# Nanobody swaps against a DinB family protein

Target, a DinB family protein from an unclassified Deinococcus: MTDTPQHALDGILDILREAVEGGQPGQGTAFLDGTNADGTGNHGLLATLDALSAEQASRDIHGATVAGQARHTAFHLEVVVRWEGGERGPFDWQGSFQPAQVTPEEWDALRTRVRAAYGGLVAFVGT

Starting nanobody binder, numbered sequentially rather than by an antibody scheme: QVQLQESGGGLVQPGGSLRLSCAASGTTIRLSNMGWYRQAPGKERELVASIYADGYIEYAESVEGRFTISRDNVKNTLYLQMNSLKPEDTAMYYCRDLVTLSWGQGTQVTVSS

This is the structural model for those sequences.
């Protein structure tokens, strides 16, 4: 038997970190476009959300908003921890996009929830 | 380091009420996702209620309408108000920080006539 599942899990974790946190300025990334030395390029999900106002996050683009997608993303991350804690569903995946629009205070709170959800997933995988 | 300390459990008759508290240190519950779990003898641990950083709340179907999760951000304390208690609510109840994955020590709730 091999330890191949652990190596595959490490690789998946590196991809998630690059996607959520972005790369380091001036350093390459293993899997995604990196953050350039001048601070441009891929900054990851968290920095991208922080750059948007509540109005921008609430703008409807073909039936979706950034706020709705961020909420759904947080829900996906949270379900992993909830499942580990013994919860088996049903999970309201479709309802997790709502509300799709946010006030500035709600946008601040939602971005905090995204960070909390990501933190919980990272802690879970590190166990 | 995160520490979670539950209190408020005890023996209560069916139909009674209890309020559980979870005092947190080493974490800021306003910025975290928090949950109450329970484990009855011979059963798997299950989520009872959760409250998320943005105020989103979810309850297990078995407790919805009877239990209320809340938090006091000034006291950094999580609560579970448990009304209309039933014998099947008998369990060890645990507070959990869903960001650090820390567990409290548990407080026993026993519903018996």
């Amino acid at each position: 038997m091999t330890d191949t599942p652990q190596h595959a899990l490490d690789g998946i974790l590196d991809i998630l970190r690059e996607a959520v946190e972005g790369g380091q300025p001036g350093q390459g990334t293993a899997f995604l476009d990196g953050t350039n030395a001048d601070g441009t390029g891929n900054h990851g999900l968290l920095a991208t959300l922080d750059a948007l106002s509540a109005e921008q996050a609430s703008r409807d683009i073909h039936g979706a908003t950034v706020a709705g997608q961020a909420r759904h993303t947080a829900f996906h991350l949270e379900v992993v921890v909830r499942w580990e804690g013994g919860e088996r569903g049903p999970f309201d995946w479709q309802g997790s996009f709502q509300p799709a629009q946010v006030t500035p205070e709600e946008w601040d709170a939602l971005r905090t929830r995204v960070r909390a959800a990501y933190g919980g997933l990272v802690a879970f995988v590190g166990t | 380091q995160v520490q979670l300390q539950e209190s408020g459990g005890g023996l209560v008759q069916p139909g009674g009420s209890l309020r559980l508290s979870c005092a947190a240190s080493g974490t800021t519950i306003r910025l975290s996702n928090m949950g109450w779990y329970r484990q009855a003898p011979g059963k798997e641990r299950e989520l009872v209620a959760s409250i998320y950083a943005d105020g989103y709340i979810e309850y297990a179907e078995s407790v919805e309408g009877r239990f209320t999760i809340s938090r006091d951000n000034v006291k950094n304390t999580l609560y579970l108000q448990m009304n209309s208690l039933k014998p099947e609510d008998t369990a060890m109840y645990y507070c959990r920080d869903l960001v650090t994955l820390s567990w409290g020590q548990g407080t026993q709730v026993t519903v018996s006539s």

Every structure and binding effect described here is a computer prediction, not a measurement.

## A53F

The binder's Ala53, in CDR2, rests against the target's Thr112 and Arg113. In which direction does A53F push predicted binding?

Result: Sharply downward, so the starting design stays. The mutant has no reliable modelled position on the target, probably because a phenyl ring cannot fit where a methyl group sits.

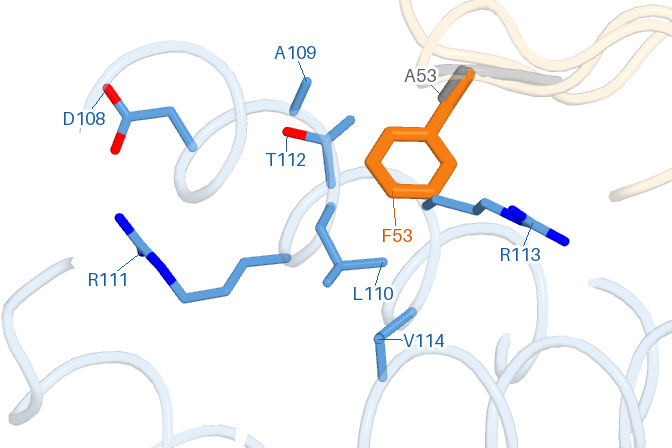
A53F overlaid on the earlier pose near target Thr112 and Arg113, with the old side chain gray, the new one orange and target residues blue. Each close-up shows one of several predicted models, with close polar atoms joined by dashes; some don't hold up in repeat predictions, and the text doesn't count them.

## V99S

The binder's Val99, in CDR3, lies against the target's Ala116 and Gly119. Claim: V99S improves predicted binding. Agree or disagree?

Result: Agree, and V99S is carried forward. Ser99 keeps the Ala116 contact, hydrogen-bonds to that residue's backbone and forms a backbone-to-backbone hydrogen bond with target Gly120. A less greasy side chain may let the loop settle better against this helix.

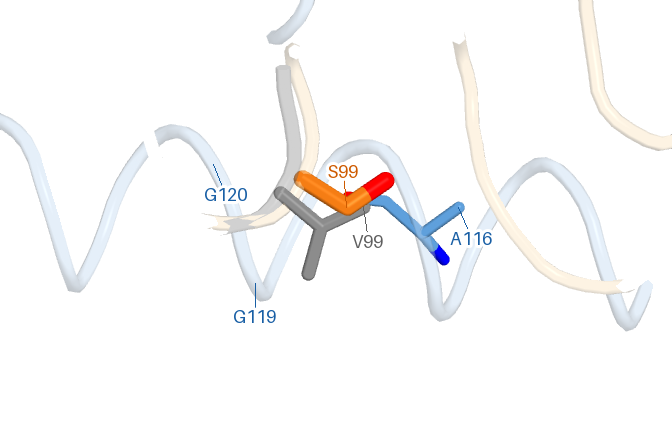
V99S with target Ala116, Gly119 and Gly120.

## L101I

The binder's Leu101, in CDR3, touches the target's Val81, Ala123 and Phe124. How would modelled binding shift with L101I?

Result: It would likely weaken greatly, and the swap is dropped. No dependable complex emerges. Isoleucine matches leucine in size but branches at the beta carbon, next to the backbone, which may crowd this spot.

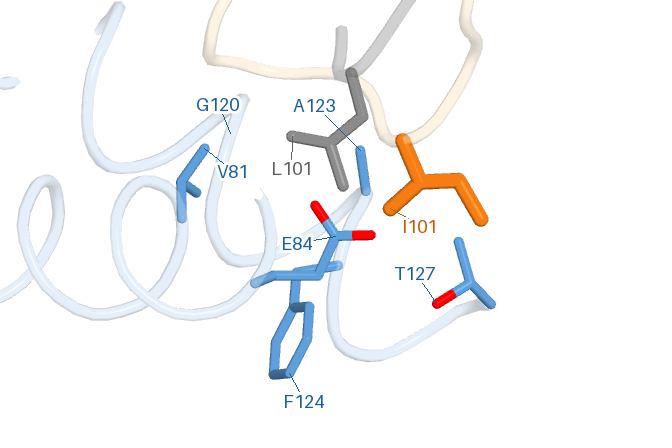
L101I overlaid on the earlier pose near target Val81, Ala123 and Phe124.

## D54Q

The binder's Asp54, in CDR2, forms salt bridges with the target's Arg71 and Arg113 and touches Ala109. Would ordering D54Q be expected to give you a better binder?

Result: No, a far worse one is predicted, so Asp54 stays. The mutant cannot be placed with confidence. Glutamine is longer and neutral, and the likely cost is losing the charge that pairs with both arginines.

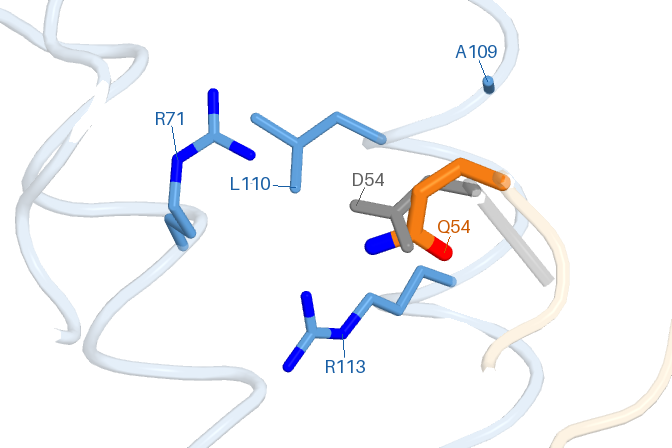
D54Q overlaid on the earlier pose near target Arg71, Ala109 and Arg113.

## L101N

Binder Leu101 meets target Val81, Ala123 and Phe124. Does L101N represent an improvement in predicted binding?

Result: Yes, and it joins V99S in the best design so far. Asn101 keeps Ala123 and Phe124 but leaves Val81, while binder Tyr56 loses touch with target Arg113. These contacts do not explain the gain. Asparagine branches at the same carbon as leucine, so it may preserve the fit while tolerating water better.

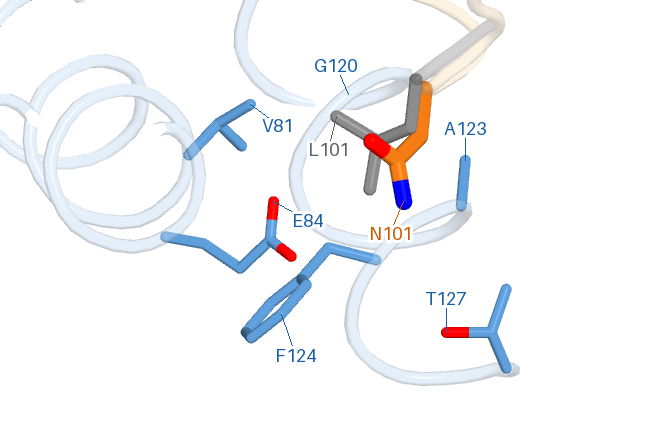
L101N with target Val81, Ala123 and Phe124.

## L31D

The binder's Leu31, in CDR1, leans on the target's Thr112. Which way does L31D move predicted binding?

Result: Nowhere; it stays about level, and Leu31 is retained. Aspartate also touches Thr112, suggesting that this contact does not need a hydrophobic side chain.

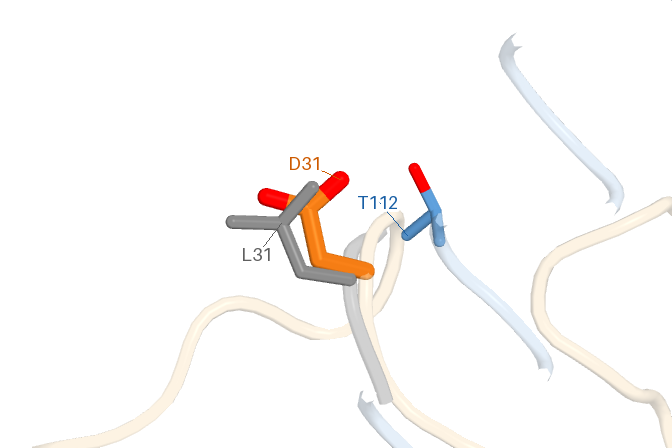
L31D with target Thr112.

## T100N

The binder's Thr100, in CDR3, only grazes the target's Ala123. Claim: T100N beats the best design so far in predicted binding. Agree or disagree?

Result: Disagree; it is about equal and is not adopted. Asn100 brushes target Gly120 and Ala123, and binder Leu31 slips off target Thr112. Both polar side chains probably sit too far out to contribute much.

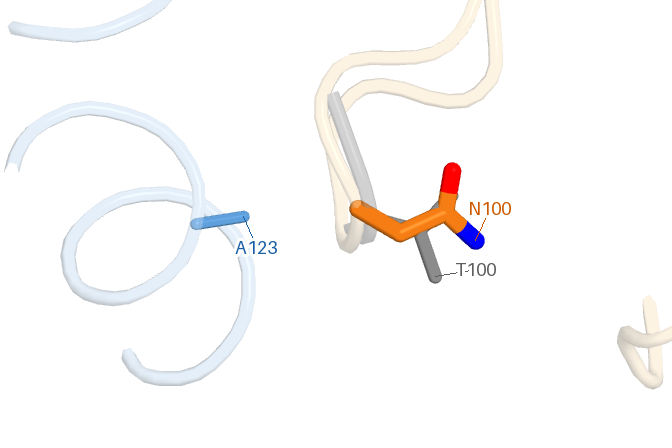
T100N with target Ala123.

## N101T

Binder Asn101 sits against target Ala123 and Phe124. What would happen to modelled binding with N101T?

Result: It would likely fall steeply, so Asn101 stays. Threonine touches the same two residues, while the binder's framework Tyr37 moves from target Gly85 to Glu87. The contacts offer little explanation, but threonine is beta-branched like isoleucine, which suggests that this shape is the problem.

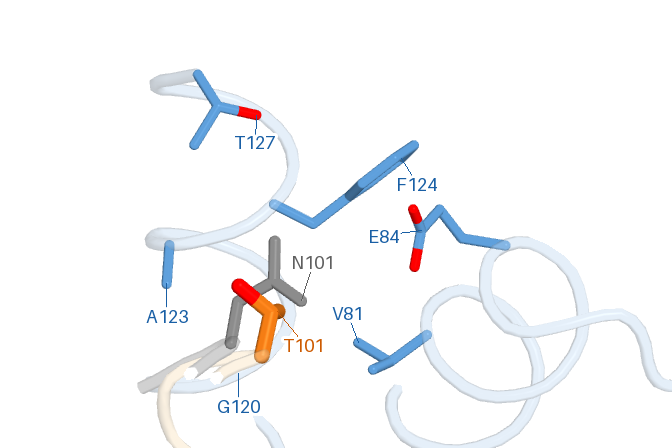
N101T with target Ala123 and Phe124.

## E58I

The binder's Glu58, in CDR2, forms a salt bridge with the target's Arg82 and lies near the target's Glu87. Should you expect a better binder if you order E58I?

Result: Yes, a better one is predicted, and E58I is carried forward with V99S and L101N. Ile58 only skims Arg82. Binder Tyr56 regains target Arg113, while hydrogen bonds from binder Asn33 to target Glu78 and from binder Tyr52 to Arg82 disappear. Ending the repulsion from Glu87 may outweigh those losses and the missing salt bridge.

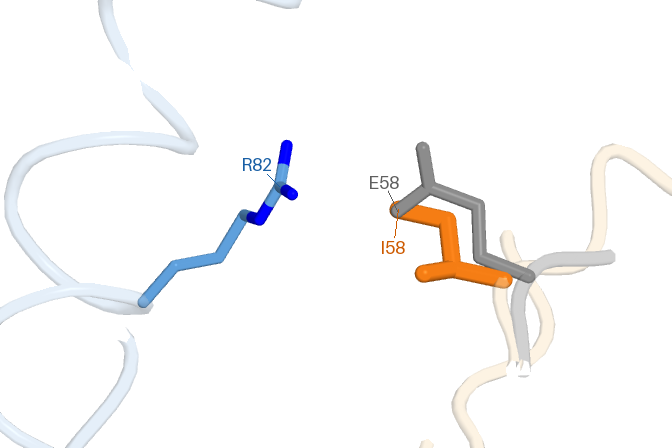
E58I with target Arg82.

## L31Y

Binder Leu31 contacts target Thr112. Is L31Y an improvement in computed binding?

Result: No; it is neither better nor worse, and leucine stays. Tyr31 touches Thr112, just as leucine and aspartate do. The position probably has room for varied side chains and rewards none of these three in particular.

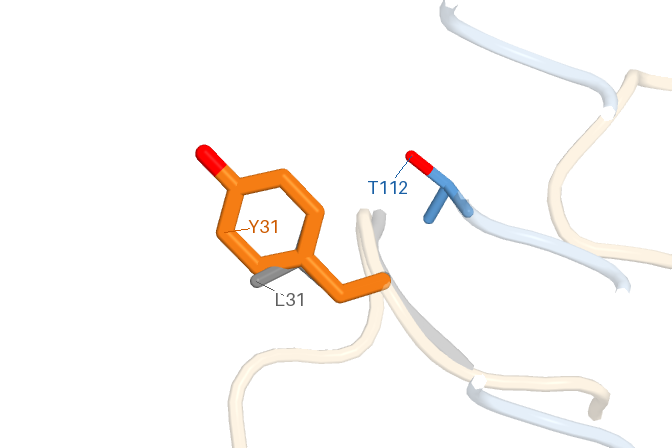
L31Y with target Thr112.

## N33K

The binder's Asn33, in CDR1, lightly touches the target's Glu78, Arg113, Ala116 and Ala117. In which direction does N33K push predicted binding?

Result: Far downward, and the swap is discarded. The modelled placement becomes unreliable. Lysine could in principle pair with Glu78, but it is probably too long for this space and would bring positive charge near Arg113.

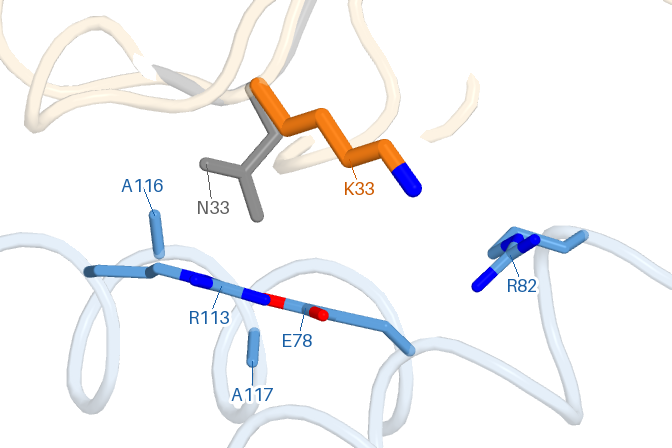
N33K overlaid on the earlier pose near target Glu78, Arg113, Ala116 and Ala117.

## N33W

Binder Asn33 makes only faint contact with target Glu78, Arg113, Ala116 and Ala117. Claim: N33W is predicted to bind better than the best design so far. Agree or disagree?

Result: Disagree; it is predicted to bind worse, so Asn33 stays. Trp33 presses against target Glu78, Val81 and Arg82. However, binder Asp54 loses its salt bridge to target Arg71, binder Tyr56 leaves target Arg113, and binder Arg96 loses its hydrogen bond to the Val81 backbone. The large ring seems to make its contacts by displacing more useful ones.

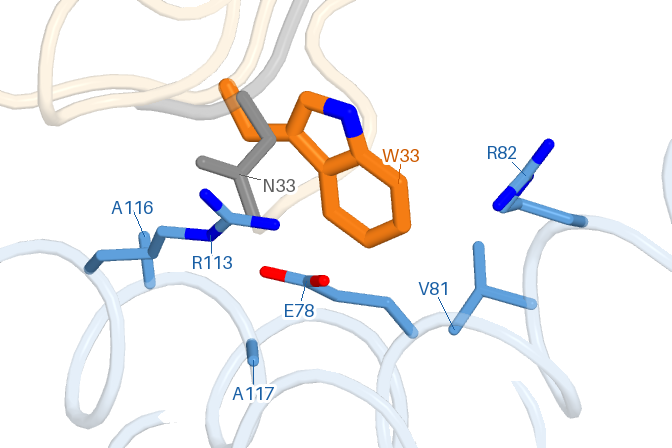
N33W with target Glu78, Val81 and Arg82.

## D54N

Binder Asp54 pairs with target Arg71 and Arg113 and rests against Ala109. How would modelled binding respond to D54N?

Result: It would likely weaken drastically, and aspartate is kept. No trustworthy bound arrangement appears. Asparagine is nearly the same shape as aspartate, so this mutant points to charge more directly than D54Q does.

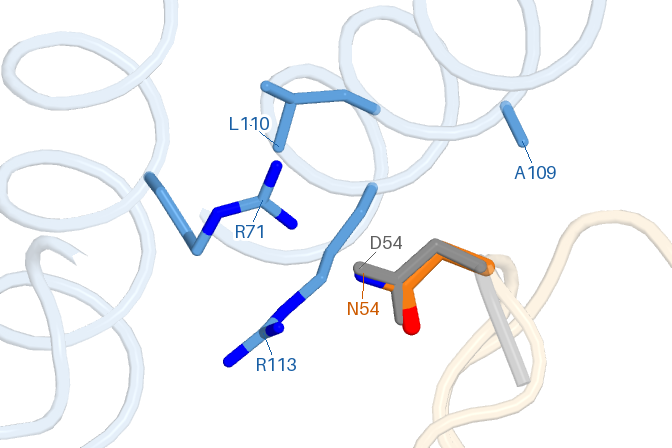
D54N overlaid on the earlier pose near target Arg71, Ala109 and Arg113.

## S32A

The binder's Ser32, in CDR1, just reaches the target's Ala116. Would ordering S32A give you a better predicted binder?

Result: No, an equivalent one, and Ser32 stays. Alanine makes the same faint contact, while binder Ser99 loses its hydrogen bond to the Ala116 backbone. Neither that bond nor the Ser32 hydroxyl appears to matter much.

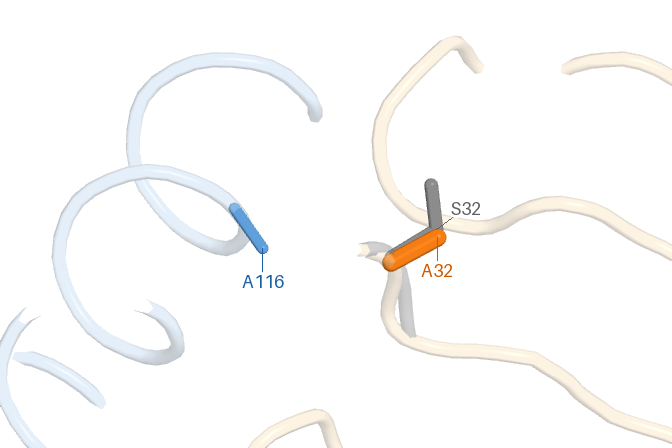
S32A with target Ala116.

## R96L

The binder's Arg96, in CDR3, forms a salt bridge with the target's Glu84, lies against Val81 and hydrogen-bonds to the Val81 backbone. Does R96L improve predicted binding?

Result: No, it is a regression and is set aside. Leu96 holds no lasting contact with the target. Binder Leu98 leaves Val81 and binder Ser99 loses its hydrogen bond to target Ala116, although binder Tyr37 gains one to target Glu87. Arginine's reach and charge probably help anchor the whole loop.

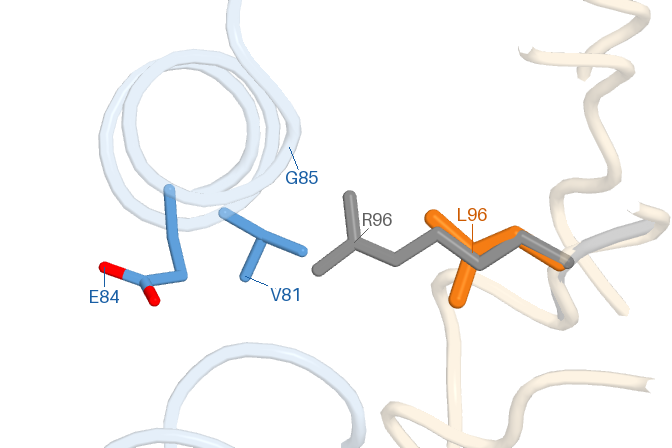
R96L with target Val81, Glu84 and Gly85.

## L98I

The binder's Leu98, in CDR3, nestles against the target's Val81. Where does L98I take predicted binding?

Result: Downward, so Leu98 remains. Isoleucine still touches Val81, but binder Arg96 no longer rests against it, and the binder's framework Trp103 leaves target Gly85. Moving the branch toward the backbone may nudge these neighbours out of place.

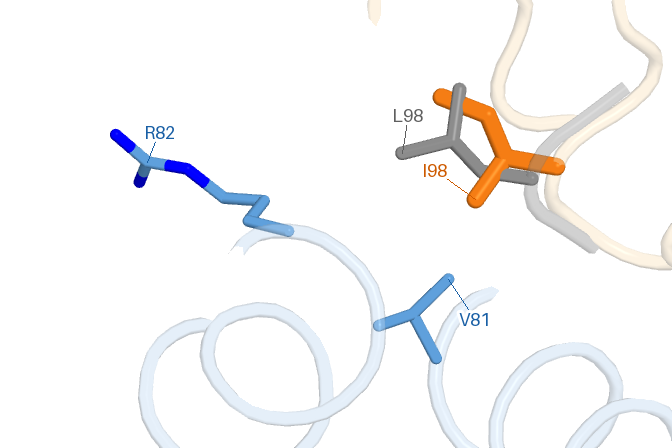
L98I with target Val81 and Arg82.

## R96V

Binder Arg96 engages target Glu84 and both the side chain and backbone of Val81. Claim: R96V raises predicted binding. Agree or disagree?

Result: Disagree; it is predicted to bind far worse, and arginine stays. Val96 has no persistent target contact. As with R96L, binder Leu98 leaves Val81 and binder Ser99 loses its hydrogen bond to target Ala116. Binder Trp103 also leaves target Gly85. Valine is uncharged and even shorter than leucine, which may explain the larger drop.

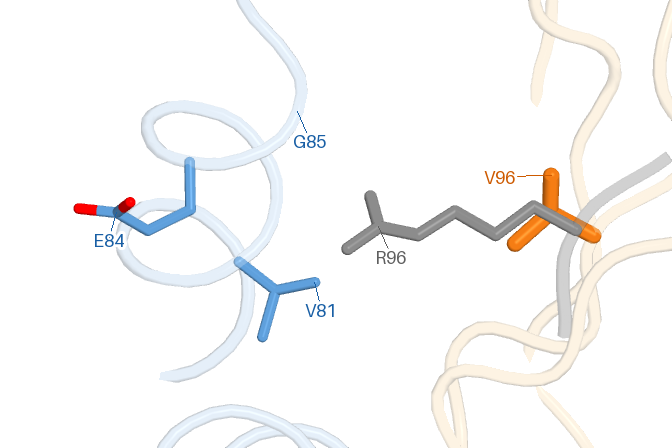
R96V with target Val81, Glu84 and Gly85.

## S99A

Binder Ser99 touches target Ala116, hydrogen-bonds to its backbone and makes a backbone-to-backbone bond with target Gly120. How would modelled binding change with S99A?

Result: It would probably not shift, and Ser99 is kept. Alanine cannot make the side-chain hydrogen bond but preserves the Ala116 contact and the Gly120 bond. The hydroxyl is therefore unlikely to account for the gain from V99S.

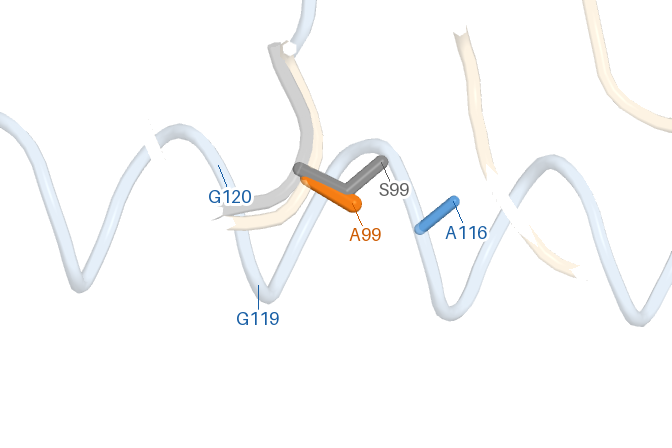
S99A with target Ala116, Gly119 and Gly120.

## S99T

Binder Ser99 hydrogen-bonds to the backbones of target Ala116 and Gly120 and rests against Ala116. Would ordering S99T get you a better predicted binder?

Result: No, a comparable one, so serine stays. Thr99 keeps all these contacts. Threonine is shaped like valine, so branching alone does not seem to be the obstacle here. Serine, alanine and threonine are all less hydrophobic than valine, and all make the Gly120 backbone bond, which may be what counts.

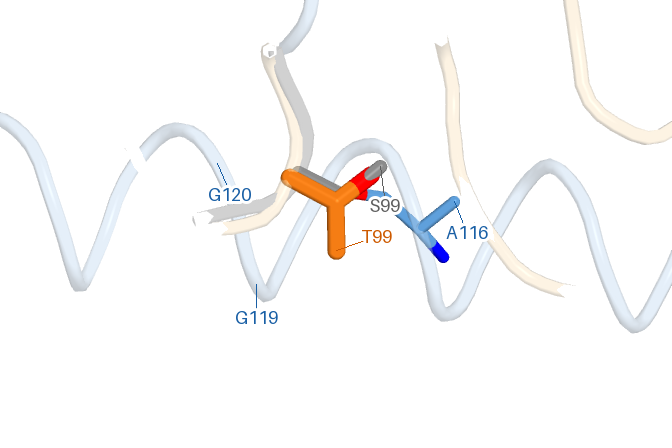
S99T with target Ala116, Gly119 and Gly120.

## The final design

The best design overall carries E58I, V99S and L101N, and is predicted to bind far better than the start, with a confidently modelled interface.

Final sequence: QVQLQESGGGLVQPGGSLRLSCAASGTTIRLSNMGWYRQAPGKERELVASIYADGYIIYAESVEGRFTISRDNVKNTLYLQMNSLKPEDTAMYYCRDLSTNSWGQGTQVTVSS

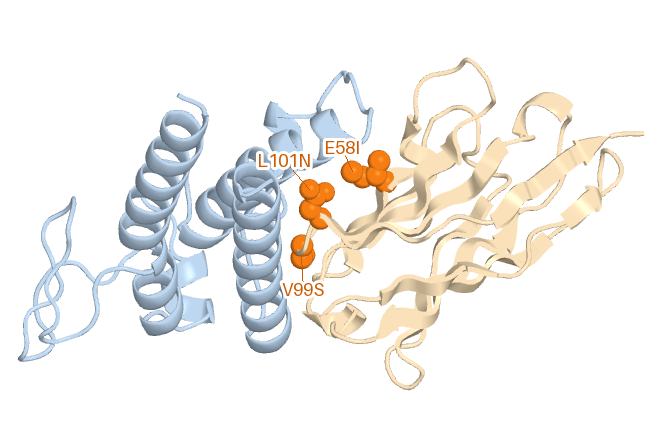
The whole final complex, with the target pale blue, the binder pale orange and the side chains that differ from the start as orange spheres.

## What this target wants from a binder

The predictions favor two charged anchors on the binder: Asp54 for the target's Arg71 and Arg113, and Arg96 for the target's Glu84 and the backbone of Val81. Every neutral replacement tried at either position lowers predicted binding. A salt bridge is not automatically worth keeping, though: at binder position 58, near both target Arg82 and Glu87, isoleucine is favored over glutamate.

In the rest of CDR3, the predictions favor leucine at 98 against target Val81; serine, alanine or threonine at 99 against target Ala116 and Gly120; and asparagine at 101 beside target Ala123. They disfavor isoleucine at 98, valine at 99 and the beta-branched isoleucine and threonine at 101.

Binder positions 33 and 53 appear to need small side chains, so long or bulky ones are best avoided there. Positions 31, 32 and 100 tolerate the swaps tried without predicted benefit. The binder's Tyr52 and Tyr56, and framework Tyr37, Arg45, Leu47 and Trp103, also contact the target in the final model, but no mutant tests what they need.